Nanobody mutations against a PLAT domain-containing protein

Our target was a PLAT domain-containing protein from Trifolieae: MFQIDETRLTGGSCNYLITIKTSCSSPPHTTDEIGLLIGDANGFELYVQRLDGPDSETFKQCSTISFEILGPCVGKICQLYLFRNGTDGWRPETVTVHYNEYPPVTFNYDIFIPQGVSSGFNYCDNKN

Our starting nanobody was: EVQLVESGGGLVQAGGSLRLSCVASGITDDLEVMAWYRQPPGNERDWVATIYRELVMYADSVKGRFTVSRDNAKNTLYLQMNSLEPEDTATYYCWDVTRDIWGQGTLVTVSS

Folding the sequences together gives this model.
């Protein structure tokens, strides 16, 4: 299956490379459920309910980790939301997404993620 | 301390080829996410390609002409550039995305 700038519906999977830097100001570790949603301007989305298992080592303070995710193909990524559920807490610094032929997009968080709400950015109307 | 050093740049005629290298030193772990960027004279830095394990992603402007590879035993990232055009003239940088470390760059000039 060849993927180009058109649809990829048959065989339906695209690779996303997501690099997350956890702030040195974050709690030392977390077992909280950390999920994300990535979207384009047309309403297509990649949703991941939990990026890791319940291992406290994935999002250690001062660390960087990368995830290769297979999911539905979207267009140019212009929104990203993070979700946290649990009591440990977590402070991401940046999230960088590498996807297809598009320039990588970096979302600068540097905030504690509140429990039970989406935290993120929507640049889809800004033309970049 | 980790350092990245690019090499292999130079003057080449349009239609020609060059192979750039980015050597990482001071590494205790394997390279993870690595990228090539380029900065044309007087312009902003543009993404060229990203590599992570077997996954390689290219900007549309270089797809089919440039190939990224790496040699883990030498901690070296390569950029093979074929069918070069004057628009490819730029300083080329490697970026260790995971460690957020940039090299100093190597200049490529493509003349017509």
């Amino acid at each position: 299956m060849f993927q180009i700038d058109e649809t990829r519906l048959t065989g339906g999977s695209c690779n996303y490379l997501i690099t997350i830097k956890t702030s040195c100001s974050s709690p030392p570790h977390t077992t909280d459920e950390i999920g994300l949603l990535i979207g384009d301007a047309n309403g297509f989305e990649l949703y991941v309910q939990r990026l890791d298992g319940p291992d406290s080592e994935t999002f250690k303070q001062c660390s960087t980790i990368s995830f290769e995710i297979l999911g539905p193909c979207v267009g140019k990524i212009c929104q990203l939301y993070l979700f946290r559920n649990g009591t440990d807490g977590w402070r991401p610094e940046t999230v960088t997404v590498h996807y297809n032929e598009y320039p990588p997009v970096t979302f600068n968080y540097d905030i504690f993620i509140p429990q039970g709400v989406s935290s993120g950015f929507n640049y889809c109307d800004n033309k970049n | 301390e980790v350092q990245l050093v690019e090499s292999g740049g130079g003057l080449v005629q349009a239609g020609g080829s060059l192979r750039l290298s980015c050597v990482a030193s001071g590494i205790t772990d394997d390279l993870e996410v690595m990228a090539w960027y380029r900065q044309p004279p007087g312009n902003e830095r543009d993404w060229v390609a990203t590599i992570y394990r077997e996954l390689v992603m290219y900007a549309d402007s270089v797809k089919g002409r440039f190939t990224v590879s790496r040699d883990n035993a030498k901690n070296t990232l390569y950029l093979q550039m074929n069918s070069l055009e004057p628009e490819d003239t730029a300083t080329y940088y490697c970026w260790d995305v995971t460690r957020d470390i940039w090299g100093q760059g190597t200049l490529v000039t493509v003349s017509s």

The site combined a strand surface of the target, including N15, L17, K21, T64, S66, E68 and H98, with its loop from Y99 to P104. The nanobody's CDRs lay mostly on the strands, while its framework met the loop through W47, D60 and K63. Numbering is sequential along each chain, with no antibody scheme.

Nothing here was measured in an experiment: both structures and binding effects are computational predictions. Each mutant was made from, and compared with, the best design so far, which I'll call the parent sequence.

Mutant 1. V33->L, in CDR1, was predicted to be very harmful and was not kept. Valine had rested against target L17, and leucine held that contact while also reaching target T19. The contacts alone did not explain so large a penalty.

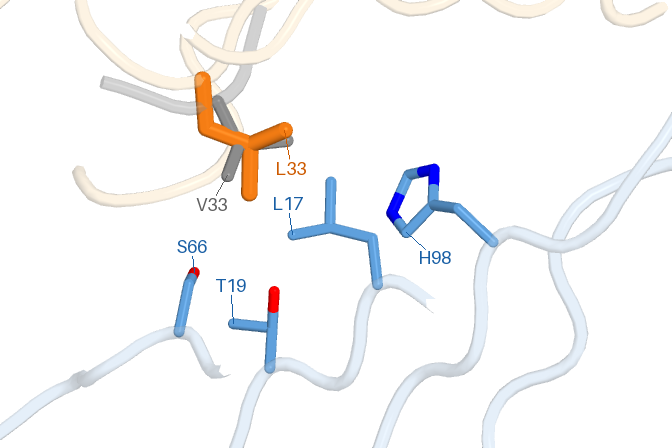
V33->L near target L17, T19, S66 and H98, with the old side chain gray, the new one orange and target residues blue. These views use one predicted model apiece and draw its polar contacts as dashes; the discussion ignores those that don't recur across predictions.

Mutant 2. Y52->W and L55->Y, both in CDR2, were together predicted to be very harmful. In the parent sequence, Y52 lay against target L17, S66 and E68, and L55 against target N15 and E68. The mutant could not be placed reliably on the target. Two enlarged side chains may have crowded this patch, but neither could be blamed alone.

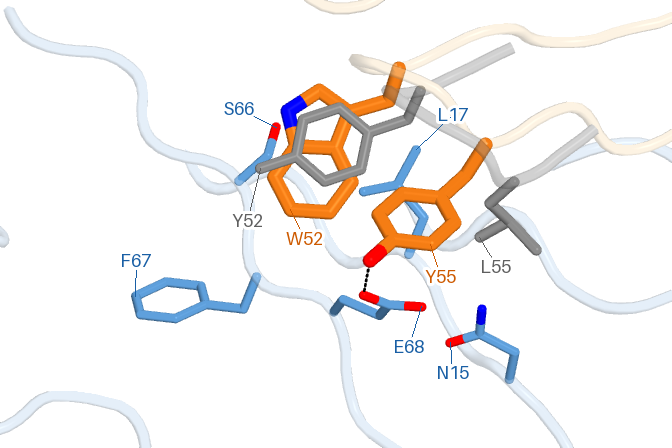
Y52->W and L55->Y with target N15, L17, S66, F67 and E68.

Mutant 3. Pairing Y52->H in CDR2 with D100->Y in CDR3 was predicted to be severely harmful. The first mutation put a smaller, more polar ring beside target L17, and the second removed the charge that formed a salt bridge with target K21. No trustworthy binding arrangement emerged, and either change could have been responsible.

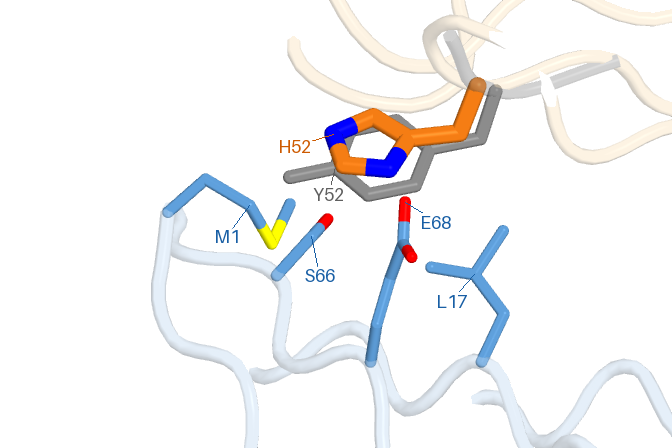
Y52->H with target M1, L17, S66 and E68.

Mutant 4. For L55->D, in CDR2, the predicted effect was harmful. Aspartate gave up leucine's packing against target N15 and E68 and brought a negative charge close to that glutamate. Lost packing and repulsion were both plausible causes.

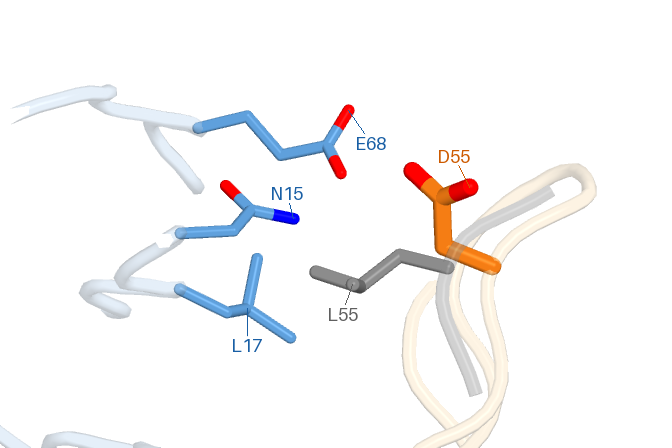
L55->D beside target N15, L17 and E68.

Mutant 5. L55->R was predicted to be harmful. Arginine retained leucine's contact with target N15 and replaced the packing on target E68 with a salt bridge. Since both charges fared worse than leucine, I infer that nonpolar fit mattered more here than charge pairing, which carries the cost of stripping water from charged groups.

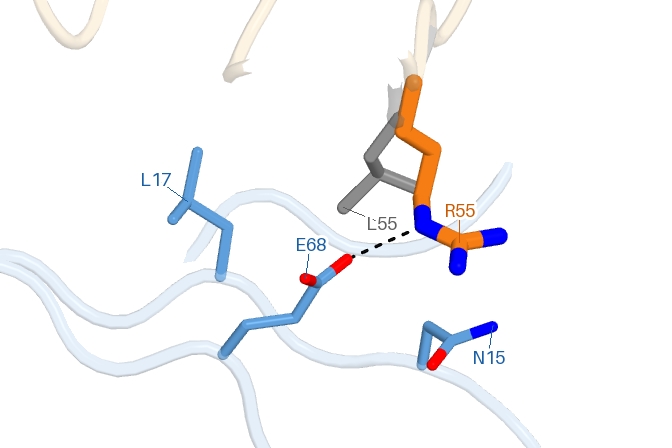
L55->R beside target N15, L17 and E68.

Mutant 6. Y52->D, in CDR2, was predicted to be very harmful. It removed the ring that had covered target L17, S66 and E68, and left no dependable model of the complex. A carboxylate was probably a poor neighbour for both a hydrophobic leucine and a negative glutamate.

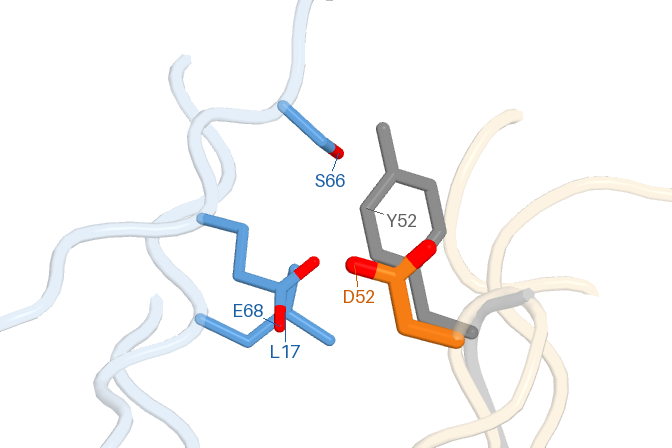
Y52->D, laid onto the earlier design's pose, with target L17, S66 and E68.

Mutant 7. M57->L, in CDR2, was predicted to be harmless, with no real gain, so the parent sequence stayed. Like methionine, leucine sat against target H98 and Y99, and it also reached target N100. One medium-sized hydrophobic side chain apparently stood in for another.

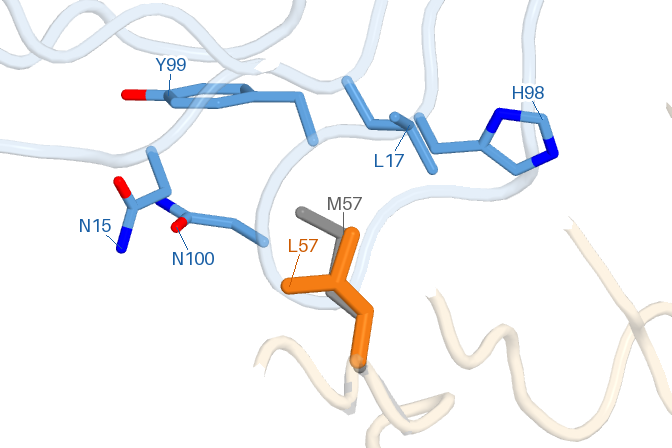
M57->L among target N15, L17, H98, Y99 and N100.

Mutant 8. The prediction for V33->I, in CDR1, was that it was harmless but no improvement, and the starting design remained the parent sequence. Isoleucine kept target L17 and added target M1. Other contacts shifted both ways: binder L55 and M57 gained target L17, for example, while binder T98 lost target T64. Valine and isoleucine both branch at the beta carbon and leucine does not, so shape may have mattered here.

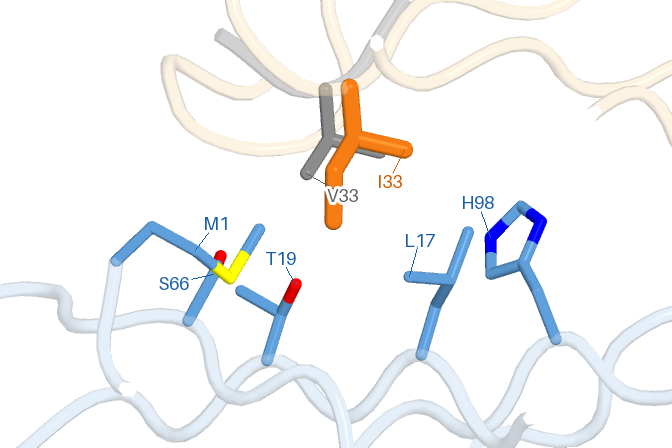
V33->I with target M1, L17, T19, S66 and H98.

Mutant 9. Y52->S in CDR2 and T98->V in CDR3 were together predicted to be helpful, and both entered the parent sequence. Serine lost tyrosine's contact with target S66, still touched L17, and hydrogen-bonded to E68. The backbone of binder R53 and E54 now bonded to that glutamate too, as if removing the ring had let the loop close around it. Binder V98 kept threonine's packing on target T64 and added a backbone hydrogen bond to it. This mutant alone could not divide the credit.

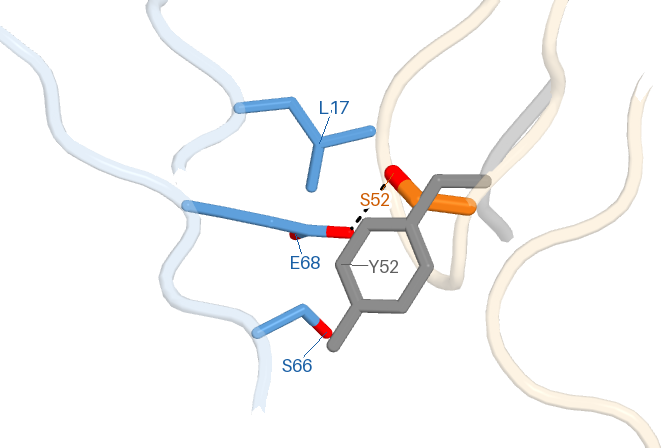
Y52->S with target L17, S66 and E68.

Mutant 10. V97->I, in CDR3, was predicted to be helpful and was carried forward. In the parent sequence, valine only grazed target T19. Isoleucine brushed target T19, T64 and H98, while binder V33 eased away from target L17. The extra carbon may have filled some space, but such light contacts did not clearly explain the gain.

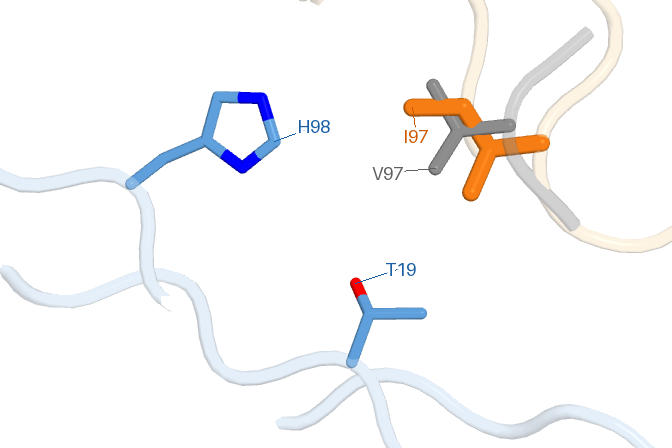
V97->I with target T19 and H98.

Mutant 11. S52->K, in CDR2, was predicted to be very harmful. Lysine stayed on target L17 and hydrogen-bonded to target S66, but target E68 lost its bonds to both the serine and the backbone of binder R53 and E54. Binder W47 also left target H98. The long side chain probably disturbed the loop's fit, and it formed no salt bridge with E68 in return.

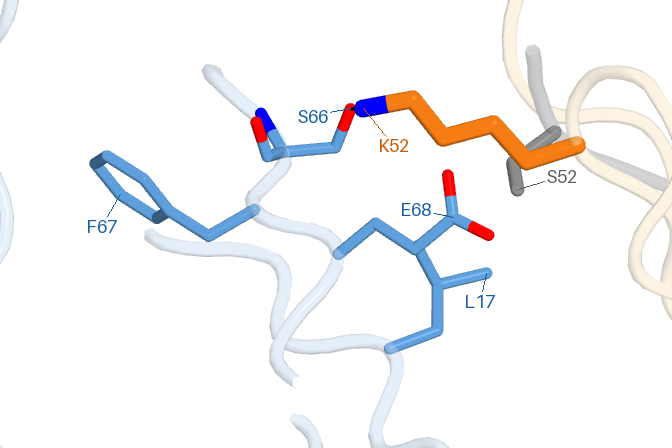
S52->K with target L17, S66, F67 and E68.

Mutant 12. The combination of V33->Y in CDR1 and E54->W in CDR2 was predicted to be severely harmful. Valine had lightly touched target L17 and S66, while binder E54 had leaned on target E68 and bonded to it through the backbone. With two large aromatics, the nanobody's placement became uncertain, perhaps through crowding at either position.

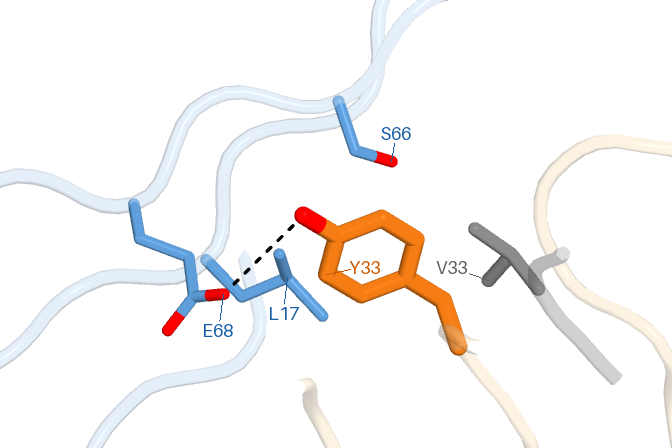
V33->Y with target L17, S66 and E68.

Mutant 13. For M57->G, in CDR2, the predicted effect was very harmful. Methionine had by now spread across target N15, Y16, H98 and Y99, and without it no convincing complex was found. Glycine offered no side chain to cover that surface and may also have loosened the backbone.

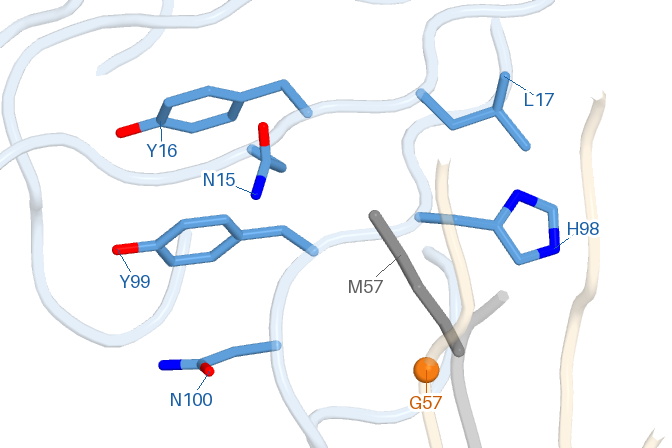
M57->G among target N15, Y16, L17, H98 and Y99.

Mutant 14. M57->F was predicted to be helpful and joined the parent sequence. Phenylalanine preserved methionine's contacts with target N15, Y16, H98 and Y99 and added L17. A broad, rigid, nonpolar ring seemed to cover this patch more fully than a flexible chain did.

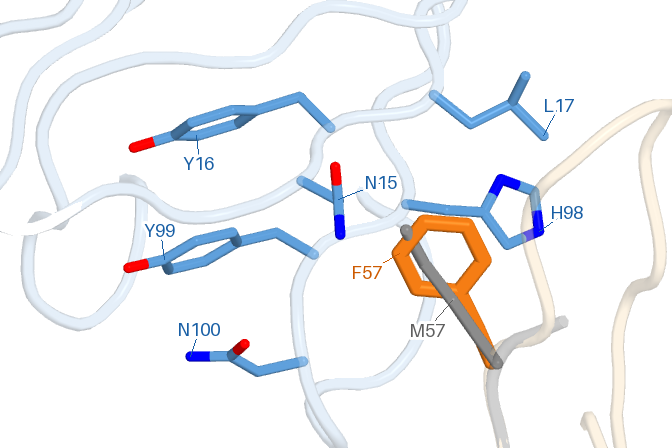
M57->F among target N15, Y16, L17, H98 and Y99.

Mutant 15. Made together in CDR2, L55->V and F57->Y were predicted to be harmful. The shorter valine held target N15 but lost E68. Tyrosine hydrogen-bonded to the backbone of target L17 but gave up packing on N15 and Y16. Binder E54 also came close to target E68, a like charge. The new bond apparently did not repay these costs, though the two mutations' effects could not be separated.

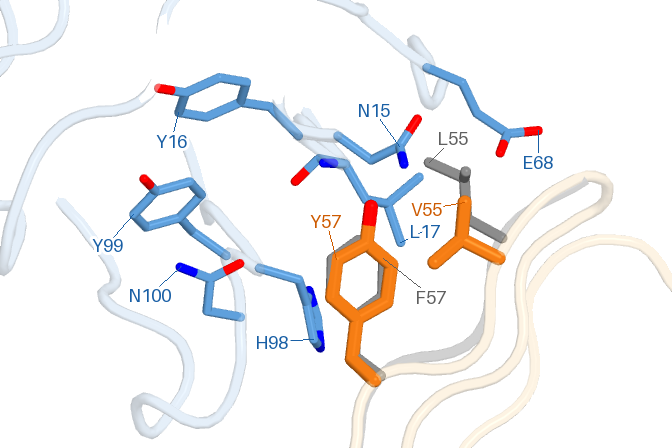
L55->V and F57->Y with target N15, Y16, L17, E68, H98 and Y99.

Mutant 16. S52->Y, restoring the starting residue, was predicted to be harmful. Tyrosine again lay over target L17, S66 and E68, but the hydrogen bonds to E68 from serine and the neighbouring backbone disappeared. Because binder V98 stayed in place, this comparison isolated a predicted benefit of serine itself.

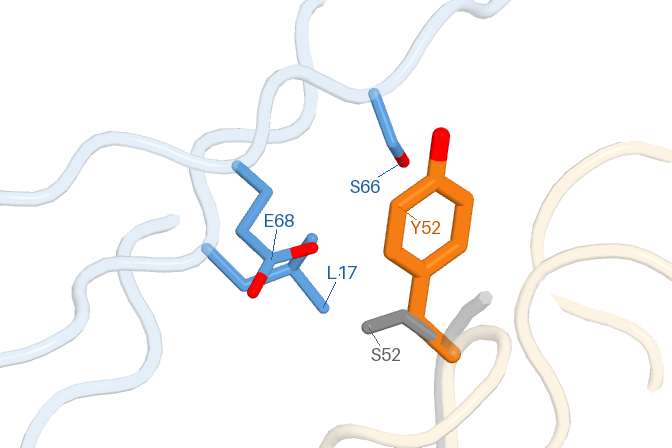
S52->Y with target L17, S66 and E68.

Mutant 17. T50->Q with S52->Y, both in CDR2, was predicted to be very harmful. Threonine had packed against target H98 and hydrogen-bonded to it, as serine had with target E68. The mutant had no reliable docked position. Since S52->Y alone cost less, the longer glutamine probably added damage, at least alongside tyrosine.

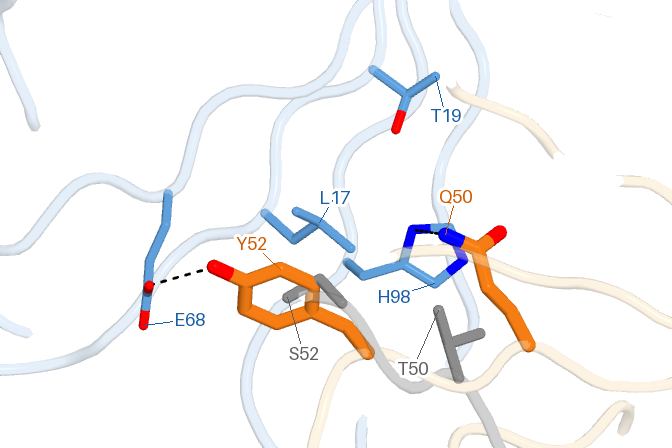
T50->Q and S52->Y with target L17, T19, E68 and H98.

Mutant 18. The CDR2 pair L55->Q and F57->Y was predicted to be harmful. Glutamine kept target N15 but lost leucine's contact with E68. Tyrosine again traded packing on target N15 and Y16 for a bond to the L17 backbone, and binder E54 again approached target E68. The resemblance to mutant 15 could have come from the shared tyrosine or the shared loss of leucine.

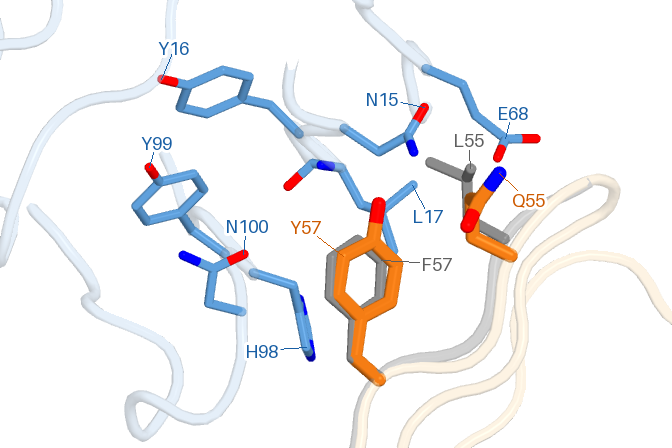
L55->Q and F57->Y with target N15, Y16, L17, E68, H98 and Y99.

Mutant 19. A59->P, at the end of CDR2, was predicted to be harmless, but it offered no advantage and was not adopted. Both residues only skimmed target E101, although binder F57 lost contact with target Y16. Position 59 probably lay too near the interface's edge to matter much.

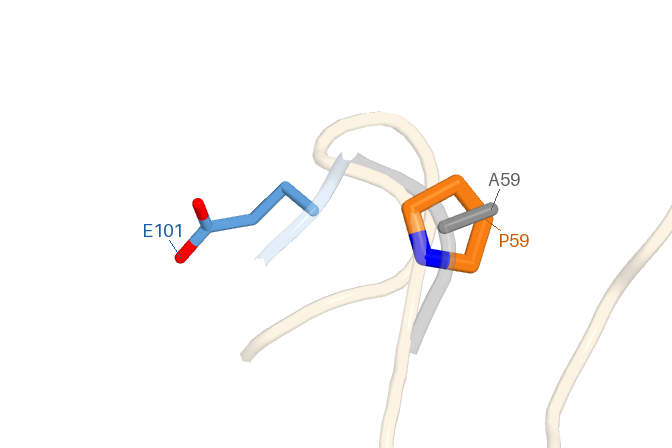
A59->P beside target E101.

The best design overall was mutant 14, which carried Y52->S, M57->F, V97->I and T98->V. It was predicted to be far better than the start, and its interface was modelled with confidence.

Its sequence was: EVQLVESGGGLVQAGGSLRLSCVASGITDDLEVMAWYRQPPGNERDWVATISRELVFYADSVKGRFTVSRDNAKNTLYLQMNSLEPEDTATYYCWDIVRDIWGQGTLVTVSS

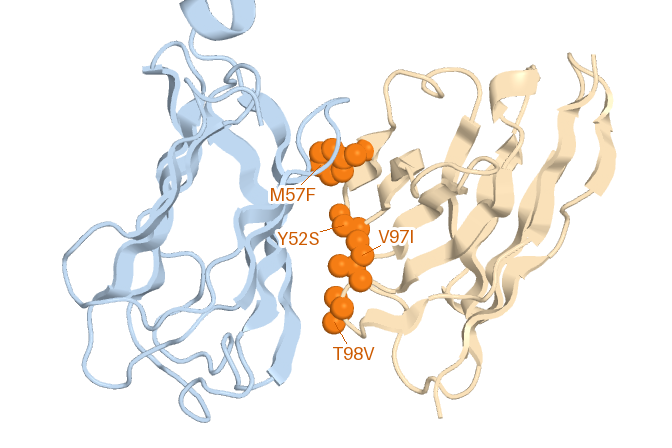
The whole final complex, with the target pale blue, the binder pale orange and side chains that differ from the start as orange spheres.

So what did this target want from a binder? The predictions favored an interface centred on CDR2. That meant a small hydrogen-bonding serine at 52, which joined the backbone of 53 and 54 in holding target E68, and a nonpolar leucine at 55 against target N15 and E68. Position 57 called for a hydrophobic side chain, with phenylalanine the best tried, spanning target N15 to L17, H98 and Y99. Threonine at 50 supplied a hydrogen bond to target H98.

Around that centre, the predictions favored beta-branched residues: valine or isoleucine at 33, and isoleucine at 97. Binder V98 against target T64, and the salt bridge from binder D100 to target K21, belonged to the best design but were never tested alone. In the framework, W47 against target H98 and Y102 to P104, and K63 paired with target E101, were never varied.

The predictions argued against charges at 52 or 55, even ones complementary to target E68, and against a ring at 52, leucine at 33 or glycine at 57. Here, a new salt bridge or hydrogen bond was no sure gain when it displaced packing or bonds that already fitted.